# Shaping a minibinder against a Streptomyces anti-sigma factor antagonist

Our target was an anti-sigma factor antagonist from Streptomyces: MSDVSGASVRDAGARLARSYAVHGSTVVELSGDVDLATAEEIRSALDEATAPSGAQLVVIDLRHTTFFDCTGLALLVRAEERMASRAGRLRLVCAHAITLRLMEIADLTGLLRPVPTLEQALERAA

Our starting point was a minibinder of 63 residues: MSDEERKELIDELAKRWKEENPEEIEEIEEKLKRGEITKEEYQELNLELFEKLVEKVREERRQ

In silico complex, binder last:
């Protein structure tokens, strides 16, 4: 039996963050706009994925995002800090030129080290 | 720059983002709603405003 109340159905159907496992790692796929209006829902999903009991590798996948601003950067850095604090790893998938430029302007490329594909984010570096 | 310094900077930028550019941000939001610019153009204009904010904050911190 489906819940057809407008708030419940539209919130569930407007998936801003979807998490799934790949070989013991967690992938958090963000979709749609990443900005102040969506930040709390996204932060909640990222906090869950980066919790102390979570996977050693968490990959944030930005390929399906349609807008990304400095609020989004703050969310990514928070997630990186949470993973670093428990000796885990955060990886980032991004190929959007504007979003990559946003990271460069804020001097975050070295911290976030985005790669263009999920396969690269899941690969072990030497 | 340390990872802690980067986090502090981005947190400050995110906090000040709409406070520092309210009229400019509202203008490009309205143009997007009216269909006068595309979502991609809106993103590019937002990037320009962000770059200005970053430079302003970096200049303040050099003092």
């Amino acid at each position: 039996m489906s819940d057809v109340s407008g708030a419940s159905v539209r919130d569930a159907g407007a998936r801003l963050a979807r998490s799934y496992a790949v070989h013991g790692s967690t992938v958090v796929e963000l979709s749609g706009d990443v900005d102040l209006a969506t930040a709390e829902e996204i932060r909640s999903a990222l906090d869950e994925a980066t919790a102390p009991s979570g996977a050693q590798l968490v990959v944030i996948d930005l390929r399906h995002t349609t807008f990304f601003d400095c609020t989004g950067l703050a969310l990514l850095v928070r997630a990186e800090e949470r993973m670093a604090s428990r000796a885990g790893r955060l990886r980032l998938v991004c190929a959007h030129a504007i979003t990559l430029r946003l990271m460069e302007i804020a001097d975050l490329t070295g911290l976030l080290r985005p790669v263009p594909t999920l396969e690269q984010a899941l690969e072990r570096a030497a | 720059m340390s990872d802690e310094e980067r986090k502090e900077l981005i947190d400050e930028l995110a906090k000040r983002w709409k406070e520092e550019n309210p009229e400019e941000i509202e203008e490009i939001e309205e143009k997007l709603k009216r269909g006068e610019i595309t979502k991609e153009e809106y993103q590019e204009l937002n990037l320009e405003l962000f770059e200005k904010l970053v430079e302003k904050v970096r200049e303040e911190r050099r003092q």

Let's begin with the site. The target offered a hydrophobic surface, including Phe67, Cys70, Leu73, Val77, Leu102 and Ile105, bordered by charged residues such as Glu81, Arg101 and Asp107. The binder laid two helices across it, with Ile10 reaching in from the first and Leu47 and Phe50 from the second.

Every structure and every effect on binding here was computed, not measured. Each mutant was built on the best design so far, and only improvements were carried forward.

## The rim of the site

Introducing L9F and E20D left the binder's predicted affinity essentially unchanged. Position 9 only grazed the target's Ala106 with either side chain, and position 20 never had a steady partner.

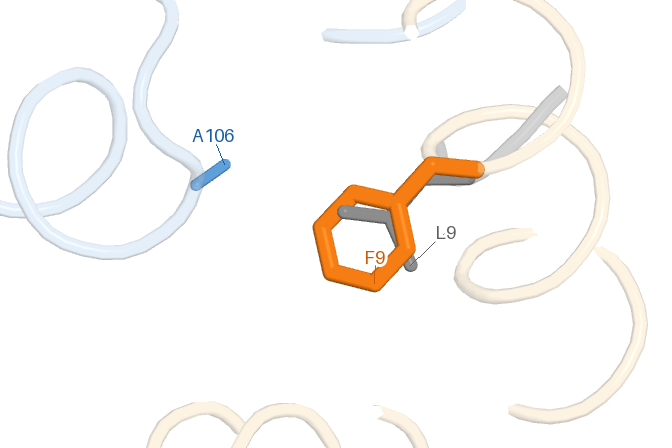
L9F beside target Ala106, with the old side chain in gray, the new one in orange and the target's residues in blue. The close-ups each come from a single predicted structure, whose polar contacts are dashed; the text counts only contacts that most of the models share.

Swapped into the same starting design, E44L did not appreciably alter modelled binding. Leucine settled against the target's Ile98, which glutamate had only brushed, so extra hydrophobic contact was no guarantee of a gain.

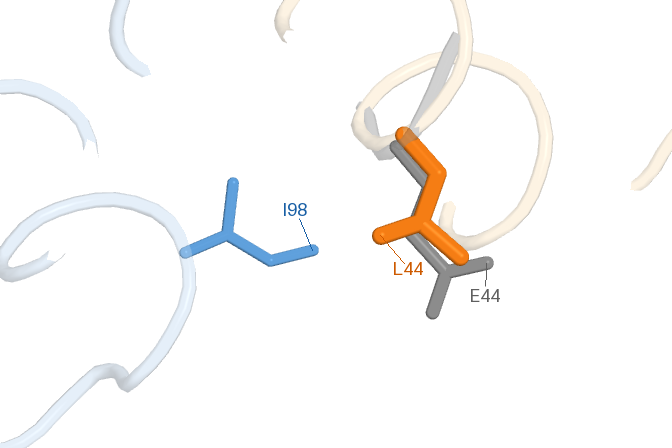
E44L beside target Ile98.

Relative to the start, K7R made the predicted interaction neither stronger nor weaker. Arginine, long and positive like lysine, lay against the same target residues, Val77 and Glu81.

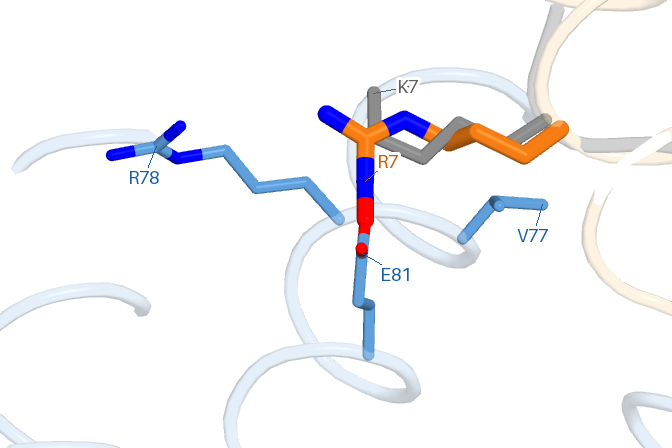
K7R with target Val77, Arg78 and Glu81.

As for M1R, the mutant was expected to bind about as well as before. The target's Asp107 offered an opposite charge, but arginine at the tip of the chain hardly reached it, much like methionine.

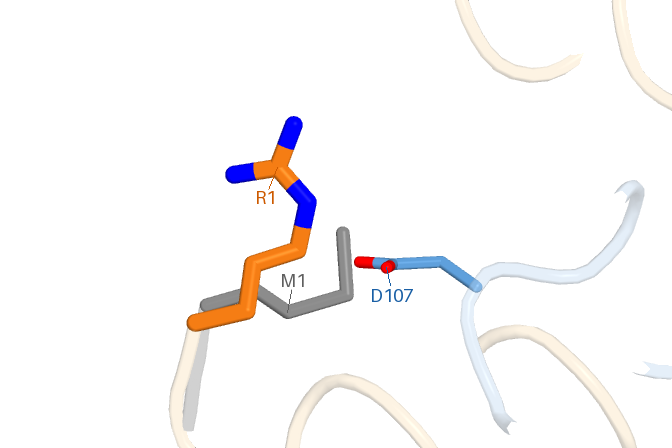
M1R near target Asp107.

## Backbone contacts and the hydrophobic floor

Introducing Q43I and E44D decreased the predicted affinity. Isoleucine kept glutamine's packing against the target's Phe67 and Ile98, but its side chain could not hydrogen-bond to the backbone of Thr66. Position 44 also lost its faint touch on Ile98. I suspect the hydrogen bond, though neither mutation was tested alone.

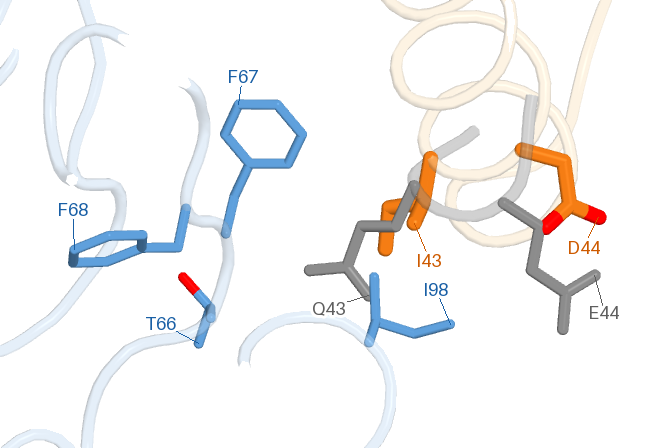
Q43I and E44D with target Thr66, Phe67, Phe68 and Ile98.

Swapped in together, R6K and I10L impaired modelled binding. Lysine kept the salt bridge and backbone hydrogen bond to the target's Asp107 but left Leu108, while leucine met the same residues as isoleucine. The binder's Lys7 even gained contacts, so the contacts offered no clear explanation.

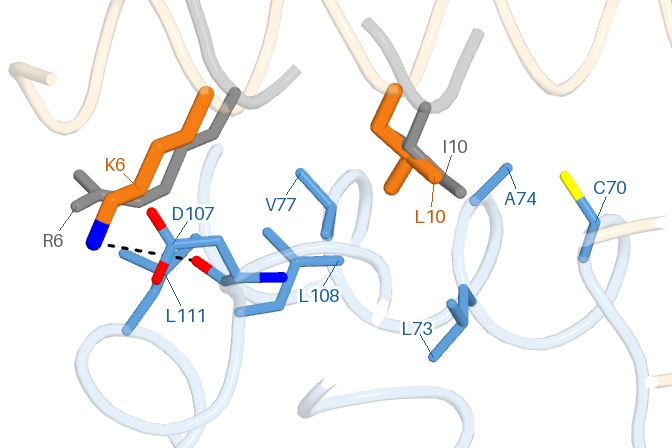
I10L and R6K with target Leu73, Ala74, Val77, Asp107 and Leu108.

Relative to the start, L47Q made the predicted interaction weaker. Glutamine still touched the target's Leu102 and Ile105, and traded packing against Arg101 for a hydrogen bond to the backbone of Ile98. That bond probably did not repay the cost of taking an amide out of water and placing it among hydrophobic neighbors.

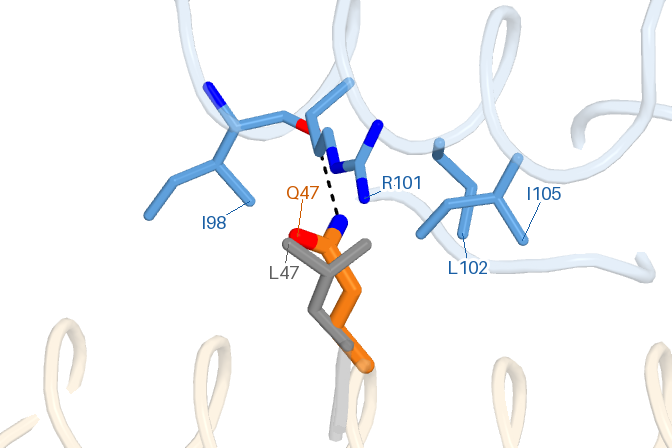
L47Q among target Ile98, Arg101, Leu102 and Ile105.

With R6E and R58G, the mutant ended up with worse predicted binding. Reversing the charge at position 6 removed its hold on the target's Asp107 and Leu108, and glycine at 58 lost the hydrogen bond to the backbone of target Ile105. Either loss could have mattered, as could glycine's tendency to loosen a helix.

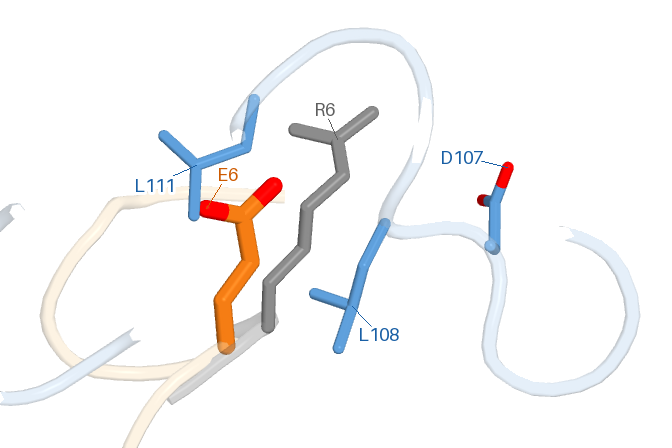
R6E with target Asp107, Leu108 and Leu111.

## The target's stretch from Phe67 to Glu81

Introducing D11Y increased the predicted affinity, and this mutant became the best design so far. Aspartate had scarcely reached the target's Ala74. Tyrosine rested against Ala74 and Glu81 and hydrogen-bonded to Glu81 and the backbone of Arg78, while the binder's Lys7 gained a salt bridge to target Glu80. A ring tipped with a hydroxyl plausibly suited this partly acidic edge better than a short acid.

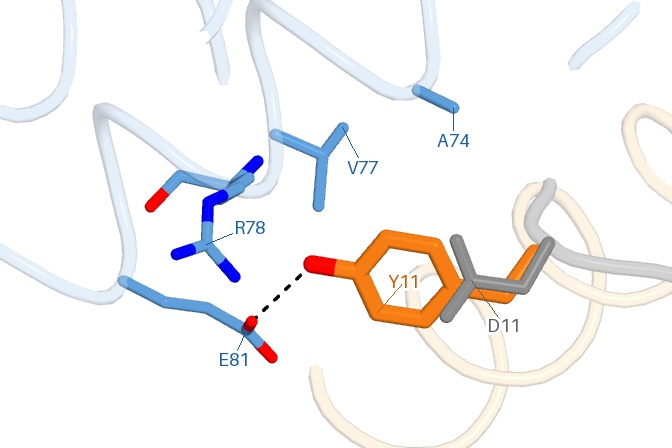
D11Y with target Ala74, Val77, Arg78 and Glu81.

Swapped into that design, I10G and F50Y severely impaired modelled binding. Glycine gave up isoleucine's packing against the target's Leu73, Ala74, Val77 and Leu108, whereas tyrosine kept all of phenylalanine's partners. A hollow at position 10 seemed the likely cause, but a hydroxyl in the hydrophobic center may also have hurt.

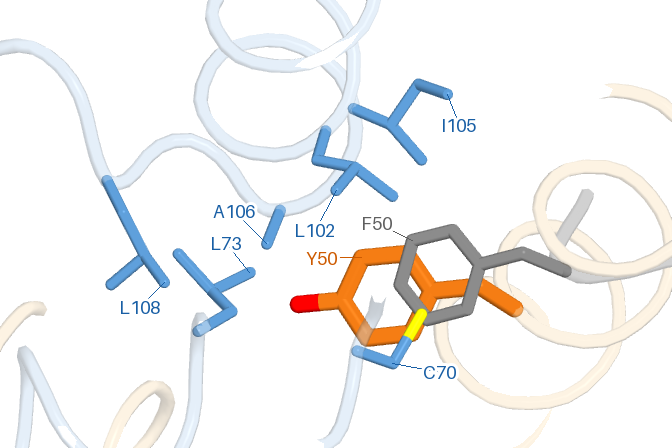
F50Y among target Cys70, Leu73, Leu102, Ile105 and Ala106.

Relative to the best design so far, K39I and Y42L made the predicted interaction weaker. Position 39 lost its salt bridge to the target's Asp33, and leucine replaced an aromatic ring against Phe67. New contacts between the binder's Trp17 and target Asp69 apparently did not compensate.

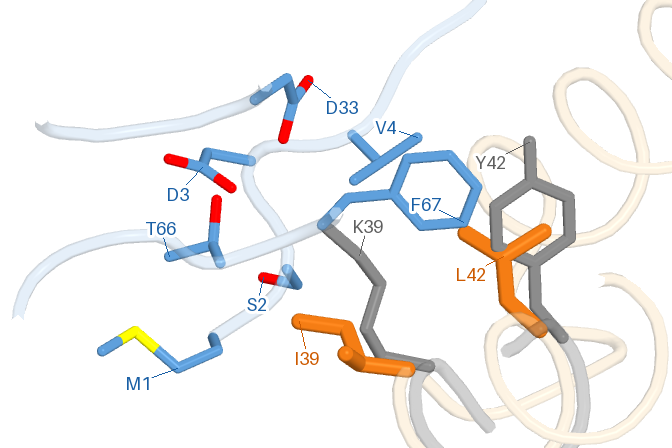
K39I and Y42L with target Asp33, Thr66 and Phe67.

As for K7V, A14I, K18L and Q43V, the mutant was expected to bind far worse. Ile14 gained packing against the target's Cys70 and Ala74, and Leu18 stayed on target Leu36. However, Val7 lost the salt bridge to target Glu80, and Val43 the hydrogen bond to the Thr66 backbone. Those polar losses may have outweighed the packing.

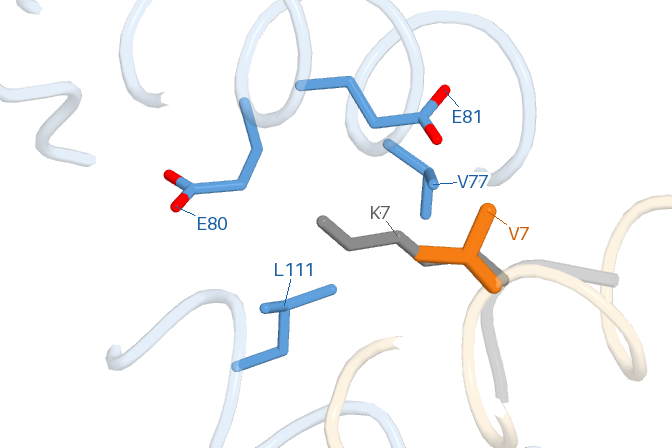
K7V with target Val77, Glu80, Glu81 and Leu111.

## The binder's first helix and its neighbors

Introducing R6K alone left the predicted affinity about the same, and it was not kept. Lysine still lay against the target's Asp107, now without the salt bridge or backbone hydrogen bond, so those bonds looked dispensable. This cast suspicion on I10L in the earlier pair, although the background had changed.

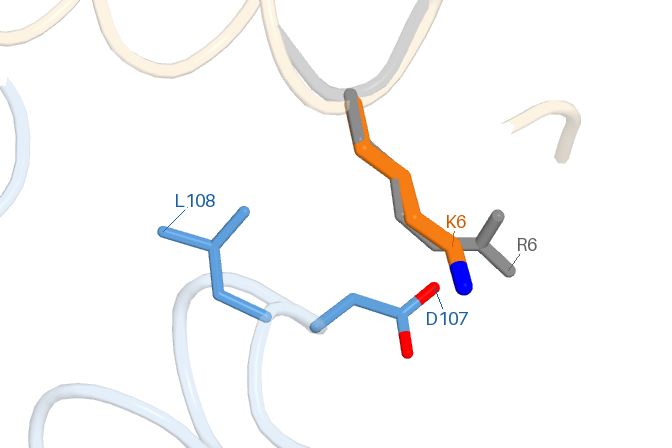
R6K with target Asp107 and Leu108.

Swapped into the best design so far, K7R and I10M boosted modelled binding, and both were carried forward. Arginine preserved the salt bridge to the target's Glu80. Methionine kept target Leu73, Val77 and Leu108 and reached Cys70 in place of Ala74. Since K7R had been neutral, a better fit by the flexible methionine was a reasonable guess, but that earlier test lacked the binder's Tyr11.

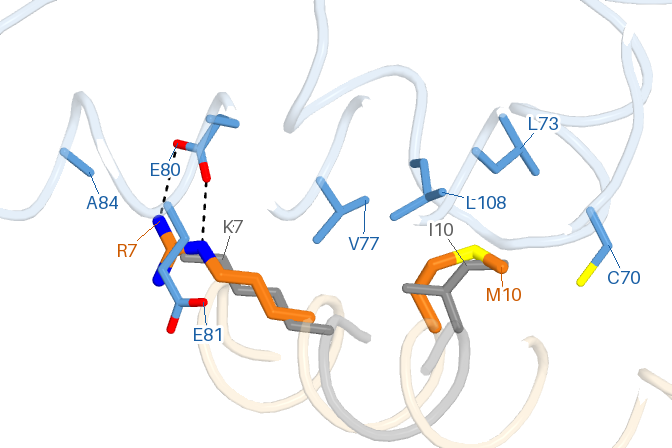
I10M and K7R with target Cys70, Leu73, Val77, Glu80, Glu81 and Leu108.

Relative to that design, R7N, W17D, Y42M and E51W made the predicted interaction much weaker. Positions 7 and 51 lost their salt bridges to the target's Glu80 and Arg101, respectively. Asp17 brought a negative charge close to target Asp69, while Met42 stayed against target Phe67. Poorer charge matching probably contributed, though no single mutation could be blamed.

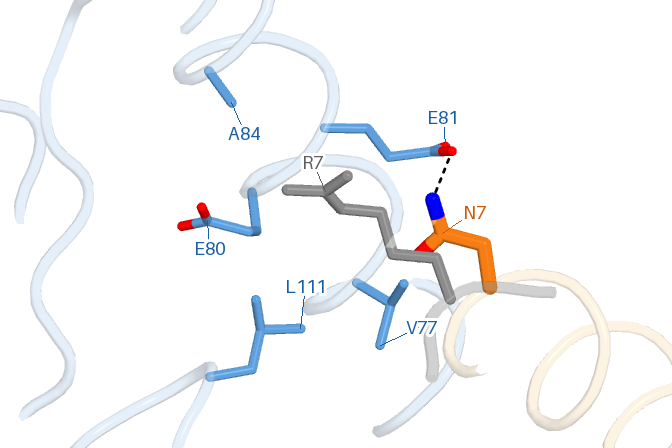
R7N with target Val77, Glu80 and Glu81.

As for K18Y, the mutant was expected to bind about as well as before, and it was set aside. Tyrosine leaned on the target's Leu36, which lysine had only skimmed, but that contact seemed to add little.

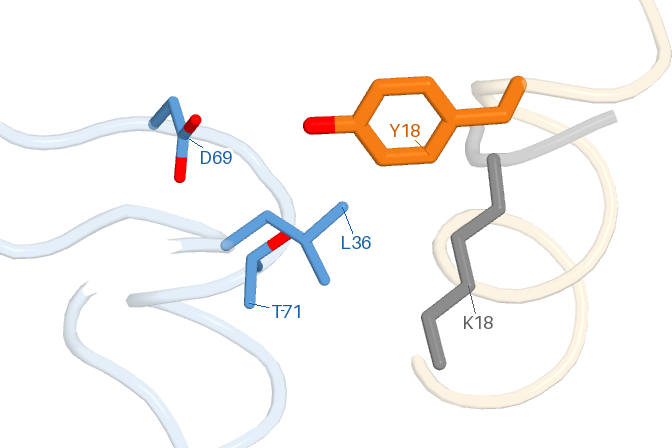
K18Y with target Leu36, Asp69 and Thr71.

Introducing R6K, W17F, K18Y and E20D together increased the predicted affinity, and all four were kept. Phe17 retained tryptophan's contact with the target's Cys70, and Tyr18 now hydrogen-bonded to target Asp69 and Thr71 besides touching Leu36. Lys6 largely let go of target Asp107, and Asp20 had no steady partner. Perhaps the smaller ring at 17 let the tyrosine settle differently, but W17F was never tested alone.

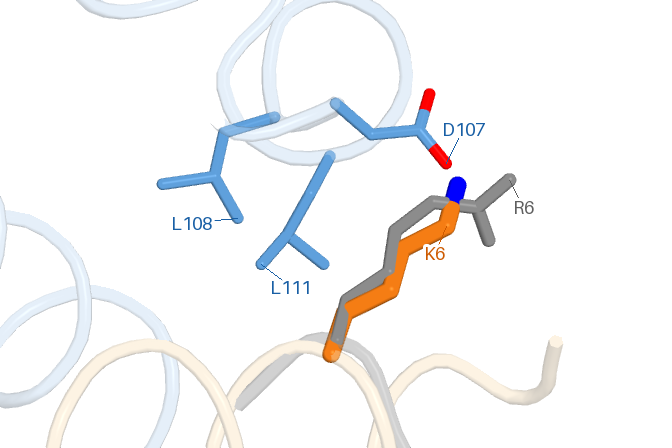
R6K with target Asp107, Leu108 and Leu111.

Swapped into this design, R7H, M10L, Y11M and Y18M sharply impaired modelled binding. His7 lost the salt bridge to the target's Glu80, and Leu10 traded target Cys70 for Ala74. The methionines dropped the tyrosines' hydrogen bonds to target Glu81, Asp69 and Thr71, along with the packing at position 11. The damage may well have been shared.

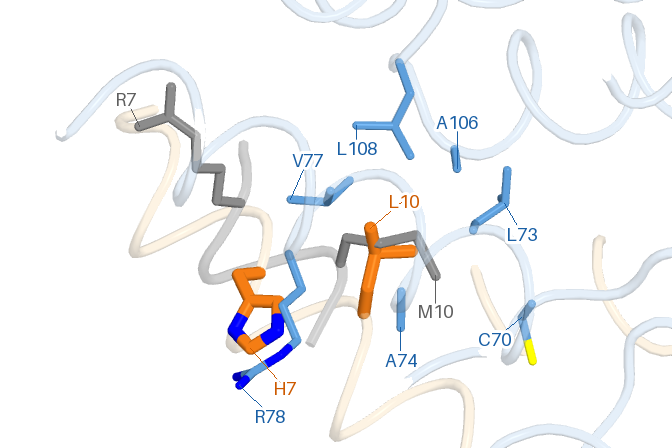
M10L and R7H with target Cys70, Leu73, Ala74, Val77 and Leu108.

## The whole interface

The best design overall carried R6K, K7R, I10M, D11Y, W17F, K18Y and E20D. It was predicted to bind far better than the start, with a confidently modelled interface.

Here is its sequence: MSDEEKRELMYELAKRFYEDNPEEIEEIEEKLKRGEITKEEYQELNLELFEKLVEKVREERRQ

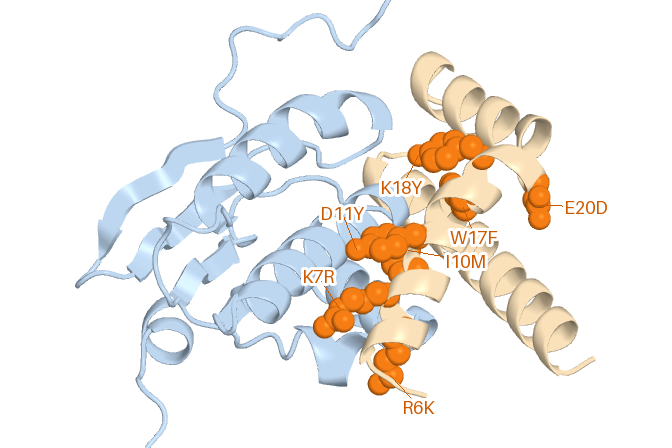
The final complex, with the target in pale blue, the binder in pale orange and the side chains that differ from the start as orange spheres.

So what did this target want from a binder? At the center, the predictions favored hydrophobic side chains: Met10 against the target's Cys70, Leu73, Val77 and Leu108, and Leu47 and Phe50 over its Leu102 and Ile105. Around that center, they favored rings that could also hydrogen-bond, most clearly Tyr11 by target Glu81 and, in company with Phe17, Tyr18 by target Asp69 and Thr71.

On evidence from combined mutations, they also favored positive side chains at binder positions 7 and 39, facing the target's Glu80 and Asp33, and keeping Tyr42 and Gln43 by target Phe67. They disfavored polar glutamine at 47 and, again only in combinations, glycine or leucine at 10, acids facing the target's Asp69 or Asp107, and trading polar partners at the rim for purely hydrophobic ones.